The target is a 3'-5' exonuclease from Acinetobacter baumannii, possibly a single domain of it.

Target sequence: YEYDIPFAKRYLIDKGLIPAEGDEELTMLAFAIATLYHEGEEFGTGPILMISYADGSEARVITWKKIDLPYVDVVSTEKEMIKRFLRVVREKDPDVLITYNGDNFDFAYLKKRSEELGIKFTLGRDGSEPKIQRMGDRFAVEVKGRIHFDLY

Starting minibinder sequence: QAEEIALQFLEALEKIIEDVLEEEEDDDDDDEEEESELRNYYDQLLSKEIKQLAKIFAALASQ

The predicted pose of the binder on its target:
Amino acid sequence: YEYDIPFAKRYLIDKGLIPAEGDEELTMLAFAIATLYHEGEEFGTGPILMISYADGSEARVITWKKIDLPYVDVVSTEKEMIKRFLRVVREKDPDVLITYNGDNFDFAYLKKRSEELGIKFTLGRDGSEPKIQRMGDRFAVEVKGRIHFDLY
Amino acid sequence: QAEEIALQFLEALEKIIEDVLEEEEDDDDDDEEEESELRNYYDQLLSKEIKQLAKIFAALASQ
């Protein structure tokens, strides 16, 4: 098969976040969460229902609900779902994590749920948790050793 | 193809929401209004997720 620079890689090169075109290959992993968060509740009090992820080789969902679909991995609890996602990230070891509005939602929610469930949400290549920083009227998330690319 | 991946994830989410709604019906007598509000919330969530997932997976699926 033949293809040009992947769309996400081209965007990162144009923004100066990675080196210009060369022989380097960057691995990417996109993910999203869906959650039971209701208006009027304290942030992070509703459970995460599923975590979806995809890269160039597969697209899958992790959930603790008993769903029979070929692309769904069912685990026993929300805690096990988050631990499975951390294992996926560790095993795939992506250079780039891609989200939509993850700077303001997904990472904060995952970190909060992990705290409530007694897990450390260790996405960094050095075993650190994501660092969520206020930047004016919005947030930015750093994951050590990786690039977080928010499409928002 | 990215739209088909997003639709698969939305299919999974719809099934999960149905299971959640069934579990909450087992709790008490105020199911009807609460269920309607939950369904409205999840319909809005599904709308937003379609748009978000399509963008994410288009970036991955581009040649």

All structures and rankings here were computed rather than measured, and reflect how a structure prediction model judged each variant's interface.

## Mutant 1

Ile5Pro with Leu45Phe ranked worse than the starting design. In the binder's first helix, Ile5 had rested against target Ala59, while Leu45 in the second only grazed target Thr35. The mutant could not be placed reliably, so its contacts are unknown, though proline may have disturbed the first helix.

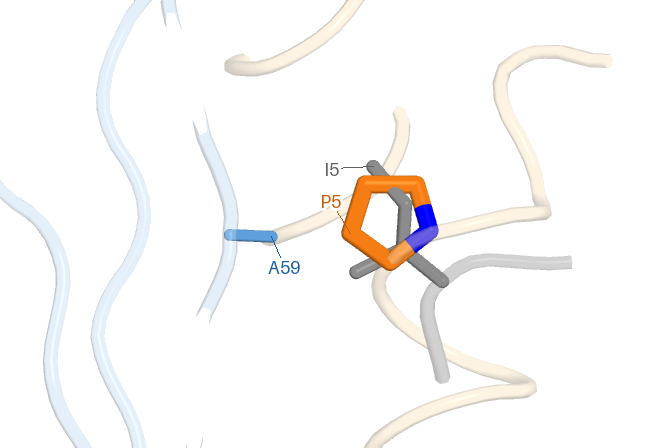
Ile5Pro beside target Ala59, with the old side chain in gray, the new one in orange and target residues in blue. Dashes in these pictures mark polar contacts in a single prediction; the text follows the consensus of the predictions, so the two can differ.

## Mutant 2

Ile56Leu and Leu60Val, both in the second helix, ranked better and were kept. Leu56 retained target Ala30 and Thr99 but exchanged Tyr100 and Leu151 for Phe31 and Ile98. Val60 held target Ala30 and Ala54 and added Met28 and Asp55. Reshaping these nonpolar side chains may have seated the helix better on the target's largely hydrophobic strands.

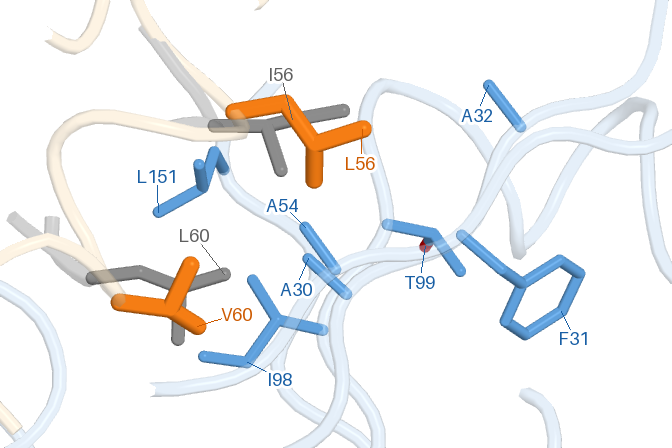
Ile56Leu and Leu60Val among target Ala30, Phe31, Ala54, Ile98 and Thr99.

## Mutant 3

Phe9Ile plus Leu45Tyr ranked better, becoming the best design so far. The smaller Ile9 stayed on target Ser52 and Val61 but let go of Ala59 and Arg60. Tyr45 turned a glancing contact into a hydrogen bond with the backbone of target Thr35. That bond is a plausible source of the gain, although neither substitution was tested alone.

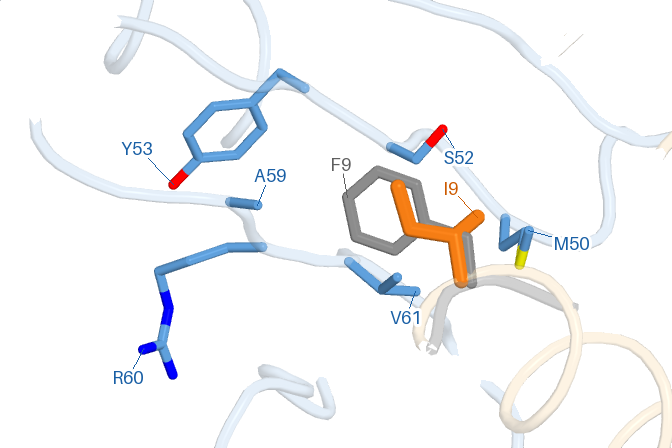
Phe9Ile near target Ser52, Ala59, Arg60 and Val61.

## Mutant 4

With Ile5Arg and Ala58Ile, the design ranked worse. Arg5 kept target Ala59 and added Glu58, while binder position 58 merely went from brushing target Asp4 and Ile5 to brushing Tyr3. The contacts do not explain the decline, though isoleucine suits a helix less well than alanine.

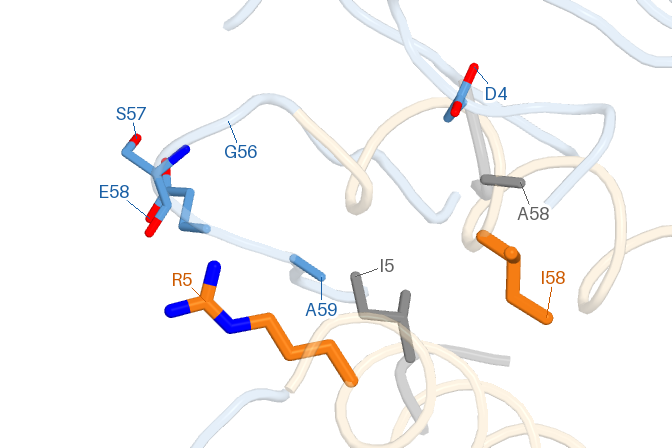
Ile5Arg and Ala58Ile with target Asp4, Glu58 and Ala59.

## Mutant 5

The combination of Ile5Arg, Lys15Gln, Gln52Ile and Ala61Phe ranked better and was carried forward. Phe61, just past the second helix, lay across target Ala54, Gly56, Glu58 and Ala59, where alanine had hardly reached the target. Ile52 offered target Tyr100 a nonpolar neighbor, Gln15 kept target Ile67 but lost Leu69, and Arg5 remained on target Ala59. The ring's new packing may have helped most, but the credit cannot be divided.

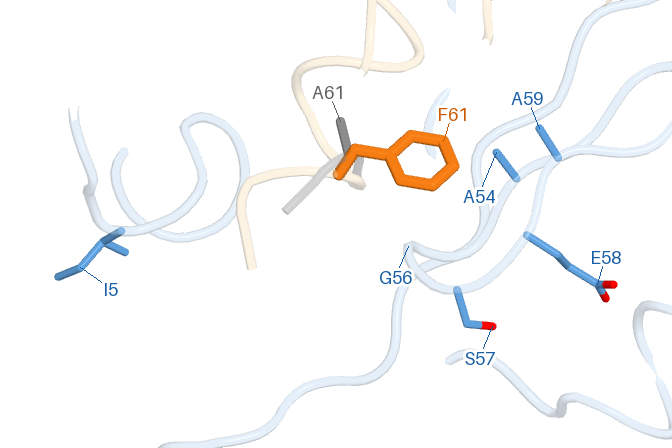
Ala61Phe with target Ala54, Gly56, Glu58 and Ala59.

## Mutant 6

Arg5His, Lys55Val and Leu56Gln together ranked worse. His5 still met target Ala59, and Val55 added target Leu151 alongside Tyr100. Gln56 left target Ala30 and hydrogen-bonded to the backbone of Phe31 and Ile98. Those bonds perhaps failed to repay the cost of taking an amide out of water and into a nonpolar site.

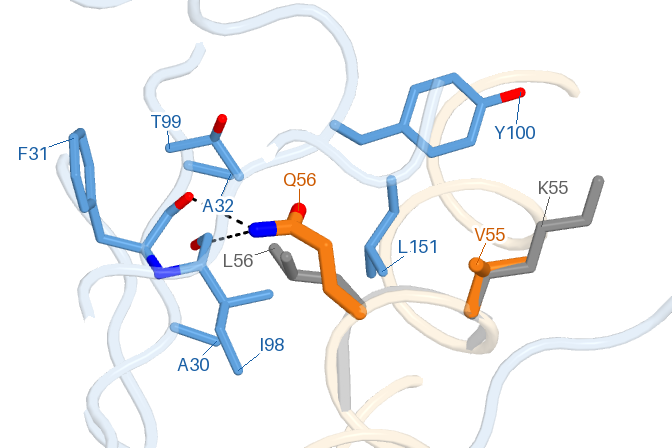
Leu56Gln and Lys55Val near target Phe31, Ile98, Tyr100 and Leu151.

## Mutant 7

Ile16Tyr paired with Glu49Ile ranked far worse. Binder Ile16 had nestled among target Leu49, Met50, Thr63, Lys65 and Ile67, whereas Glu49 scarcely reached target Ile33. No dependable complex emerged, and tyrosine may simply have been the wrong shape for that enclosed site.

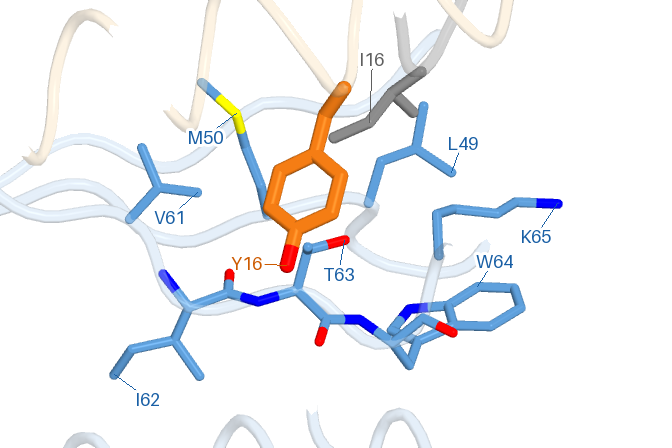
Ile16Tyr, overlaid on the earlier design's pose, with target Leu49, Met50, Thr63 and Lys65.

## Mutant 8

Introducing Leu13Gln, Tyr45Glu and Leu53Glu gave a mutant that ranked far worse. Leu13 had covered target Ala34 and Met50, Tyr45 had engaged target Thr35 and Leu36, and Leu53 had lightly met target Ala32 and Ser52. The new pose was uncertain, but polar and charged groups probably suited this mostly nonpolar face poorly.

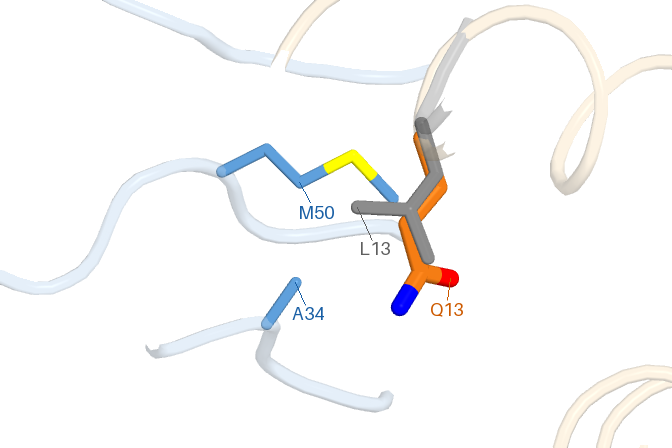
Leu13Gln beside target Ala34 and Met50.

## Mutant 9

Ile16Leu and Tyr42Leu ranked far worse than the best design so far, and left the binder's placement unresolved. Tyr42 had been only marginally in touch with target Leu36, so suspicion falls on the well-surrounded Ile16. Leucine has the same size but branches differently, suggesting that this site depends on shape as well as hydrophobicity.

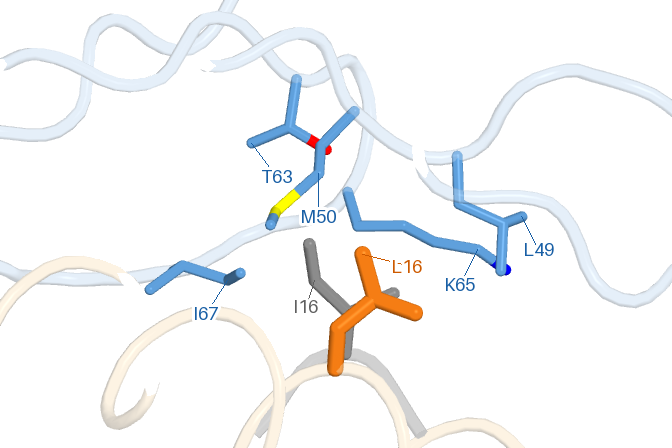
Ile16Leu amid target Leu49, Met50, Thr63, Lys65 and Ile67.

## Mutant 10

Gln15Met with Phe57Met ranked better, and both substitutions stayed. Met15 lay against target Ile67 and regained Leu69, a pair well suited to a flexible nonpolar chain. Met57 kept target Ala54 but gave up Ala59. Elsewhere, binder Ala12 recovered target Val61 while Ile9 and Val60 shed some packing, so the contacts only partly explain the gain.

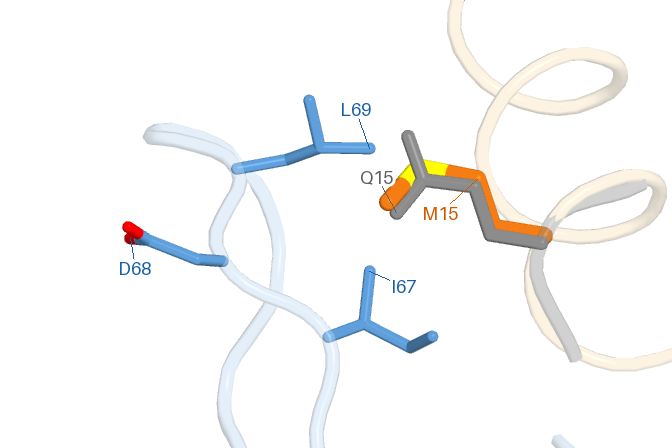
Gln15Met next to target Ile67, Asp68 and Leu69.

## Mutant 11

The mutant carrying Tyr45Val, Glu49Val, Leu53Thr and Phe61Tyr ranked far worse, with no trustworthy pose. Valine could not reproduce Tyr45's hydrogen bond to target Thr35, and Tyr61 added a hydroxyl to the ring that had covered target Ala54 and the Gly56 loop. Positions 49 and 53 had made little contact, but the run of beta-branched residues may have weakened the second helix.

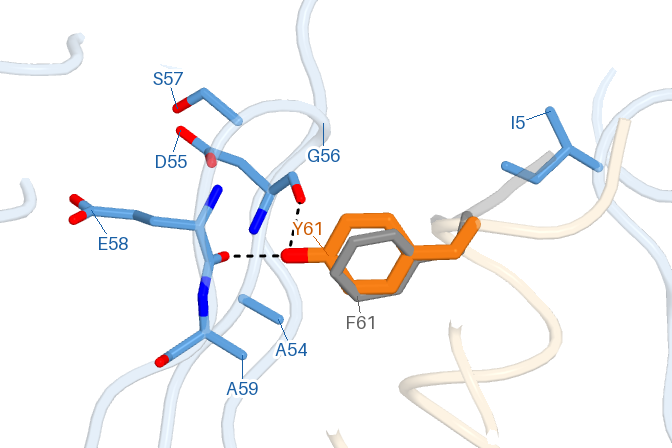
Phe61Tyr with target Ala54 through Ala59.

## Mutant 12

Ile9Tyr, Leu13Pro, Ala59Phe and Gln63Phe ranked far worse as a set. The model found no convincing arrangement. Proline probably disrupted the first helix where Leu13 had met target Ala34 and Met50. Large rings also replaced Ile9, on target Ser52 and Val61, and binder Ala59, on target Ile98, and may have caused crowding. Gln63 had been peripheral.

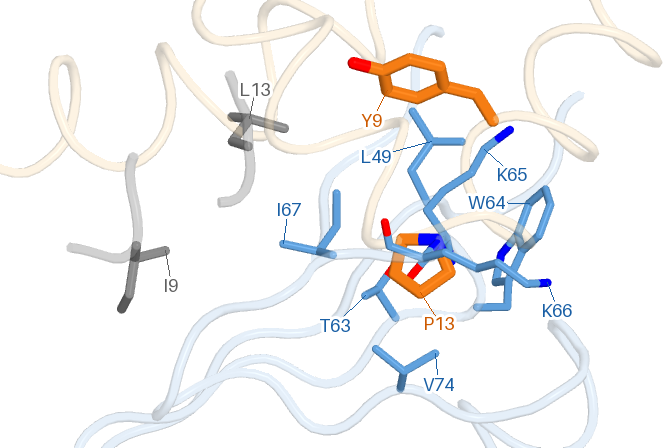
Ile9Tyr and Leu13Pro, overlaid on the earlier design's pose, with target Leu49, Thr63, Lys65 and Ile67.

## Mutant 13

Combining Glu23Arg with Leu56Gln ranked worse. Binder Glu23 had formed a salt bridge with target Lys65, and arginine put a like charge there instead. Gln56 again bonded to the backbone of target Phe31, now touching Leu151 but losing leucine's packing on Ala30, Ile98, Thr99 and Tyr100. Both charge repulsion and lost nonpolar contact could account for the result.

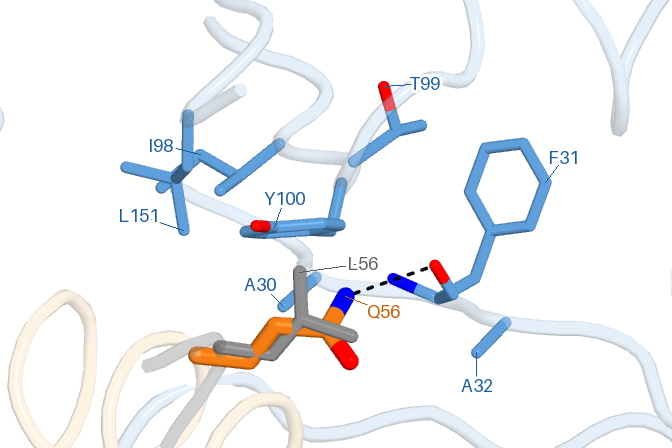
Leu56Gln near target Ala30, Phe31, Ile98 and Leu151.

## Mutant 14

After Arg5Glu and Tyr42His, the design ranked worse. Position 5 stayed on target Ala59 and position 42 on target Leu36, so the contacts offer no explanation. A negative charge near target Glu58 may have been unfavorable, as may a smaller, more polar ring beside Leu36.

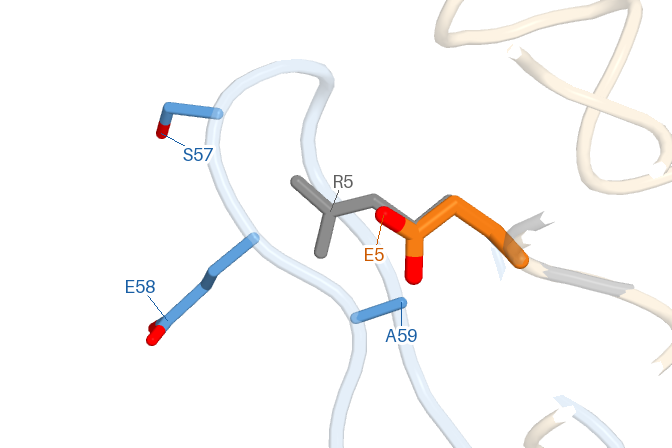
Arg5Glu by target Ser57, Glu58 and Ala59.

## Mutant 15

Met15Trp together with Ile52Phe ranked far worse. Trp15 kept target Ile67 but lost Leu69. Phe52 spread beyond target Tyr100 to Phe31, Ala32, Thr99 and Leu151, yet binder Ile16 lost target Ile67 and Leu56 lost Tyr100. The bulky rings may have gained their place at the expense of well-fitted neighbors.

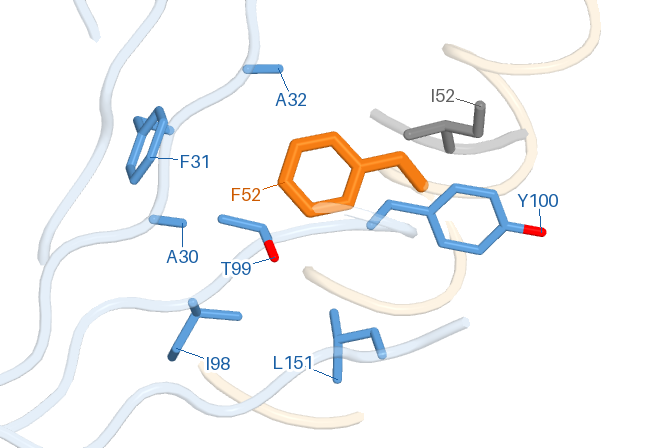
Ile52Phe among target Phe31, Ala32, Thr99, Tyr100 and Leu151.

## Mutant 16

A mutant with Gln8Tyr, Tyr45His, Lys55Tyr and Phe61Thr ranked far worse. Tyr8 preserved the packing and backbone hydrogen bond with target Tyr71. His45 touched target Ala34 but lacked the bond to Thr35, Tyr55 moved from target Tyr100 to Leu151, and Thr61 made no lasting contact. Losing the anchors at binder positions 45 and 61 is a likely explanation.

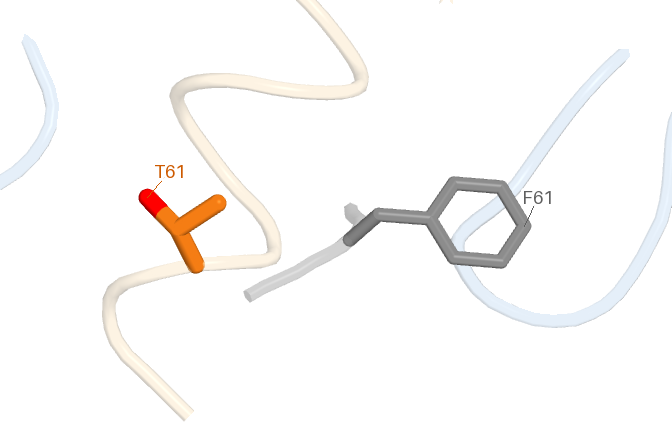
Phe61Thr, with the old binder overlaid on the new pose and no target residue near enough to draw.

## Mutant 17

Leu13Val and Ile16Arg ranked far worse, and the binder's position could not be established. Valine shortened the side chain that had reached target Ala34 and Met50. Arginine brought a long, positive side chain to a site lined by target Leu49, Met50 and Ile67, close to Lys65. Either could have undone the first helix's packing.

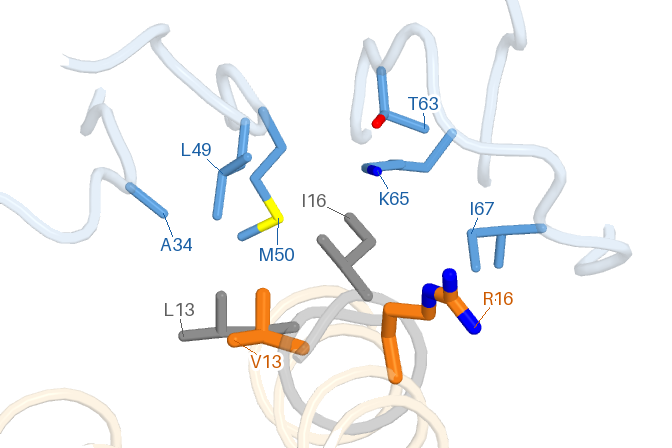
Ile16Arg and Leu13Val, overlaid on the earlier design's pose, with target Ala34, Leu49, Met50, Lys65 and Ile67.

## Mutant 18

Asp19Val, Asp30Leu and Glu49Met ranked better and were retained. Val19 packed against target Lys65 in place of aspartate's salt bridge, while binder Glu23 still paired with that lysine. Leu30, in the binder's loop, stayed clear of the target, and Met49 only skimmed target Ile33. The contacts explain little, though removing acidic residues from a very acidic binder may have helped.

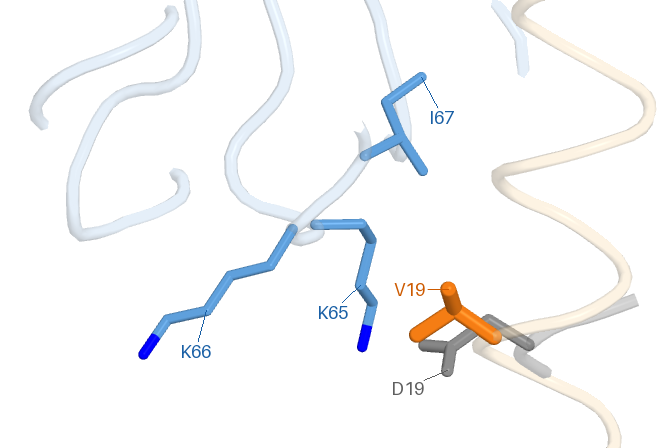
Asp19Val beside target Lys65, Lys66 and Ile67.

## What the predictions favor

Mutant 18 was the best design overall, ranking far better than the start with a confidently predicted interface.

Final sequence: QAEERALQILEALEMIIEVVLEEEEDDDDLDEEEESELRNYYDQYLSKMIKILAKLMAAVFSQ

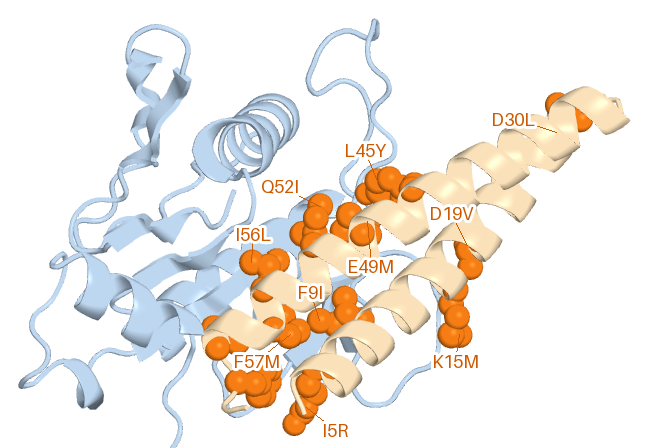
The final complex, with the target in pale blue, the binder in pale orange and side chains that differ from the start as orange spheres.

Substitutions always came in groups, so these preferences are inferences. Along the first helix, the predictions favor closely fitted nonpolar side chains: Ile9 on target Ser52 and Val61, Leu13 on Ala34 and Met50, Met15 on Ile67 and Leu69, and Ile16 between Leu49, Met50 and Ile67. Every mutant that altered position 13 or 16 ranked far worse. Around this core, binder Gln8 and Glu11 hydrogen-bonded to target Tyr71, and target Lys65 was well served by an acid at position 23, with valine accepted at 19.

Along the second helix, they favor tyrosine at 45 to bond with the backbone of target Thr35, and Tyr42 beside target Leu36. Medium-sized hydrophobic residues suited the rest: Ile52 on target Tyr100, Leu56 on Ala30 and Ile98 through Tyr100, and Met57 and Val60 on Ala54. Phenylalanine at 61 completed the interface over the target's Gly56 loop.

The changes to avoid are proline in the first helix, polar side chains at binder positions 13, 16 and 56, positive charge facing target Lys65, bulky rings at 15 and 52, and replacement of Tyr45 or Phe61. Throughout, a matching shape appeared to matter more than added bulk.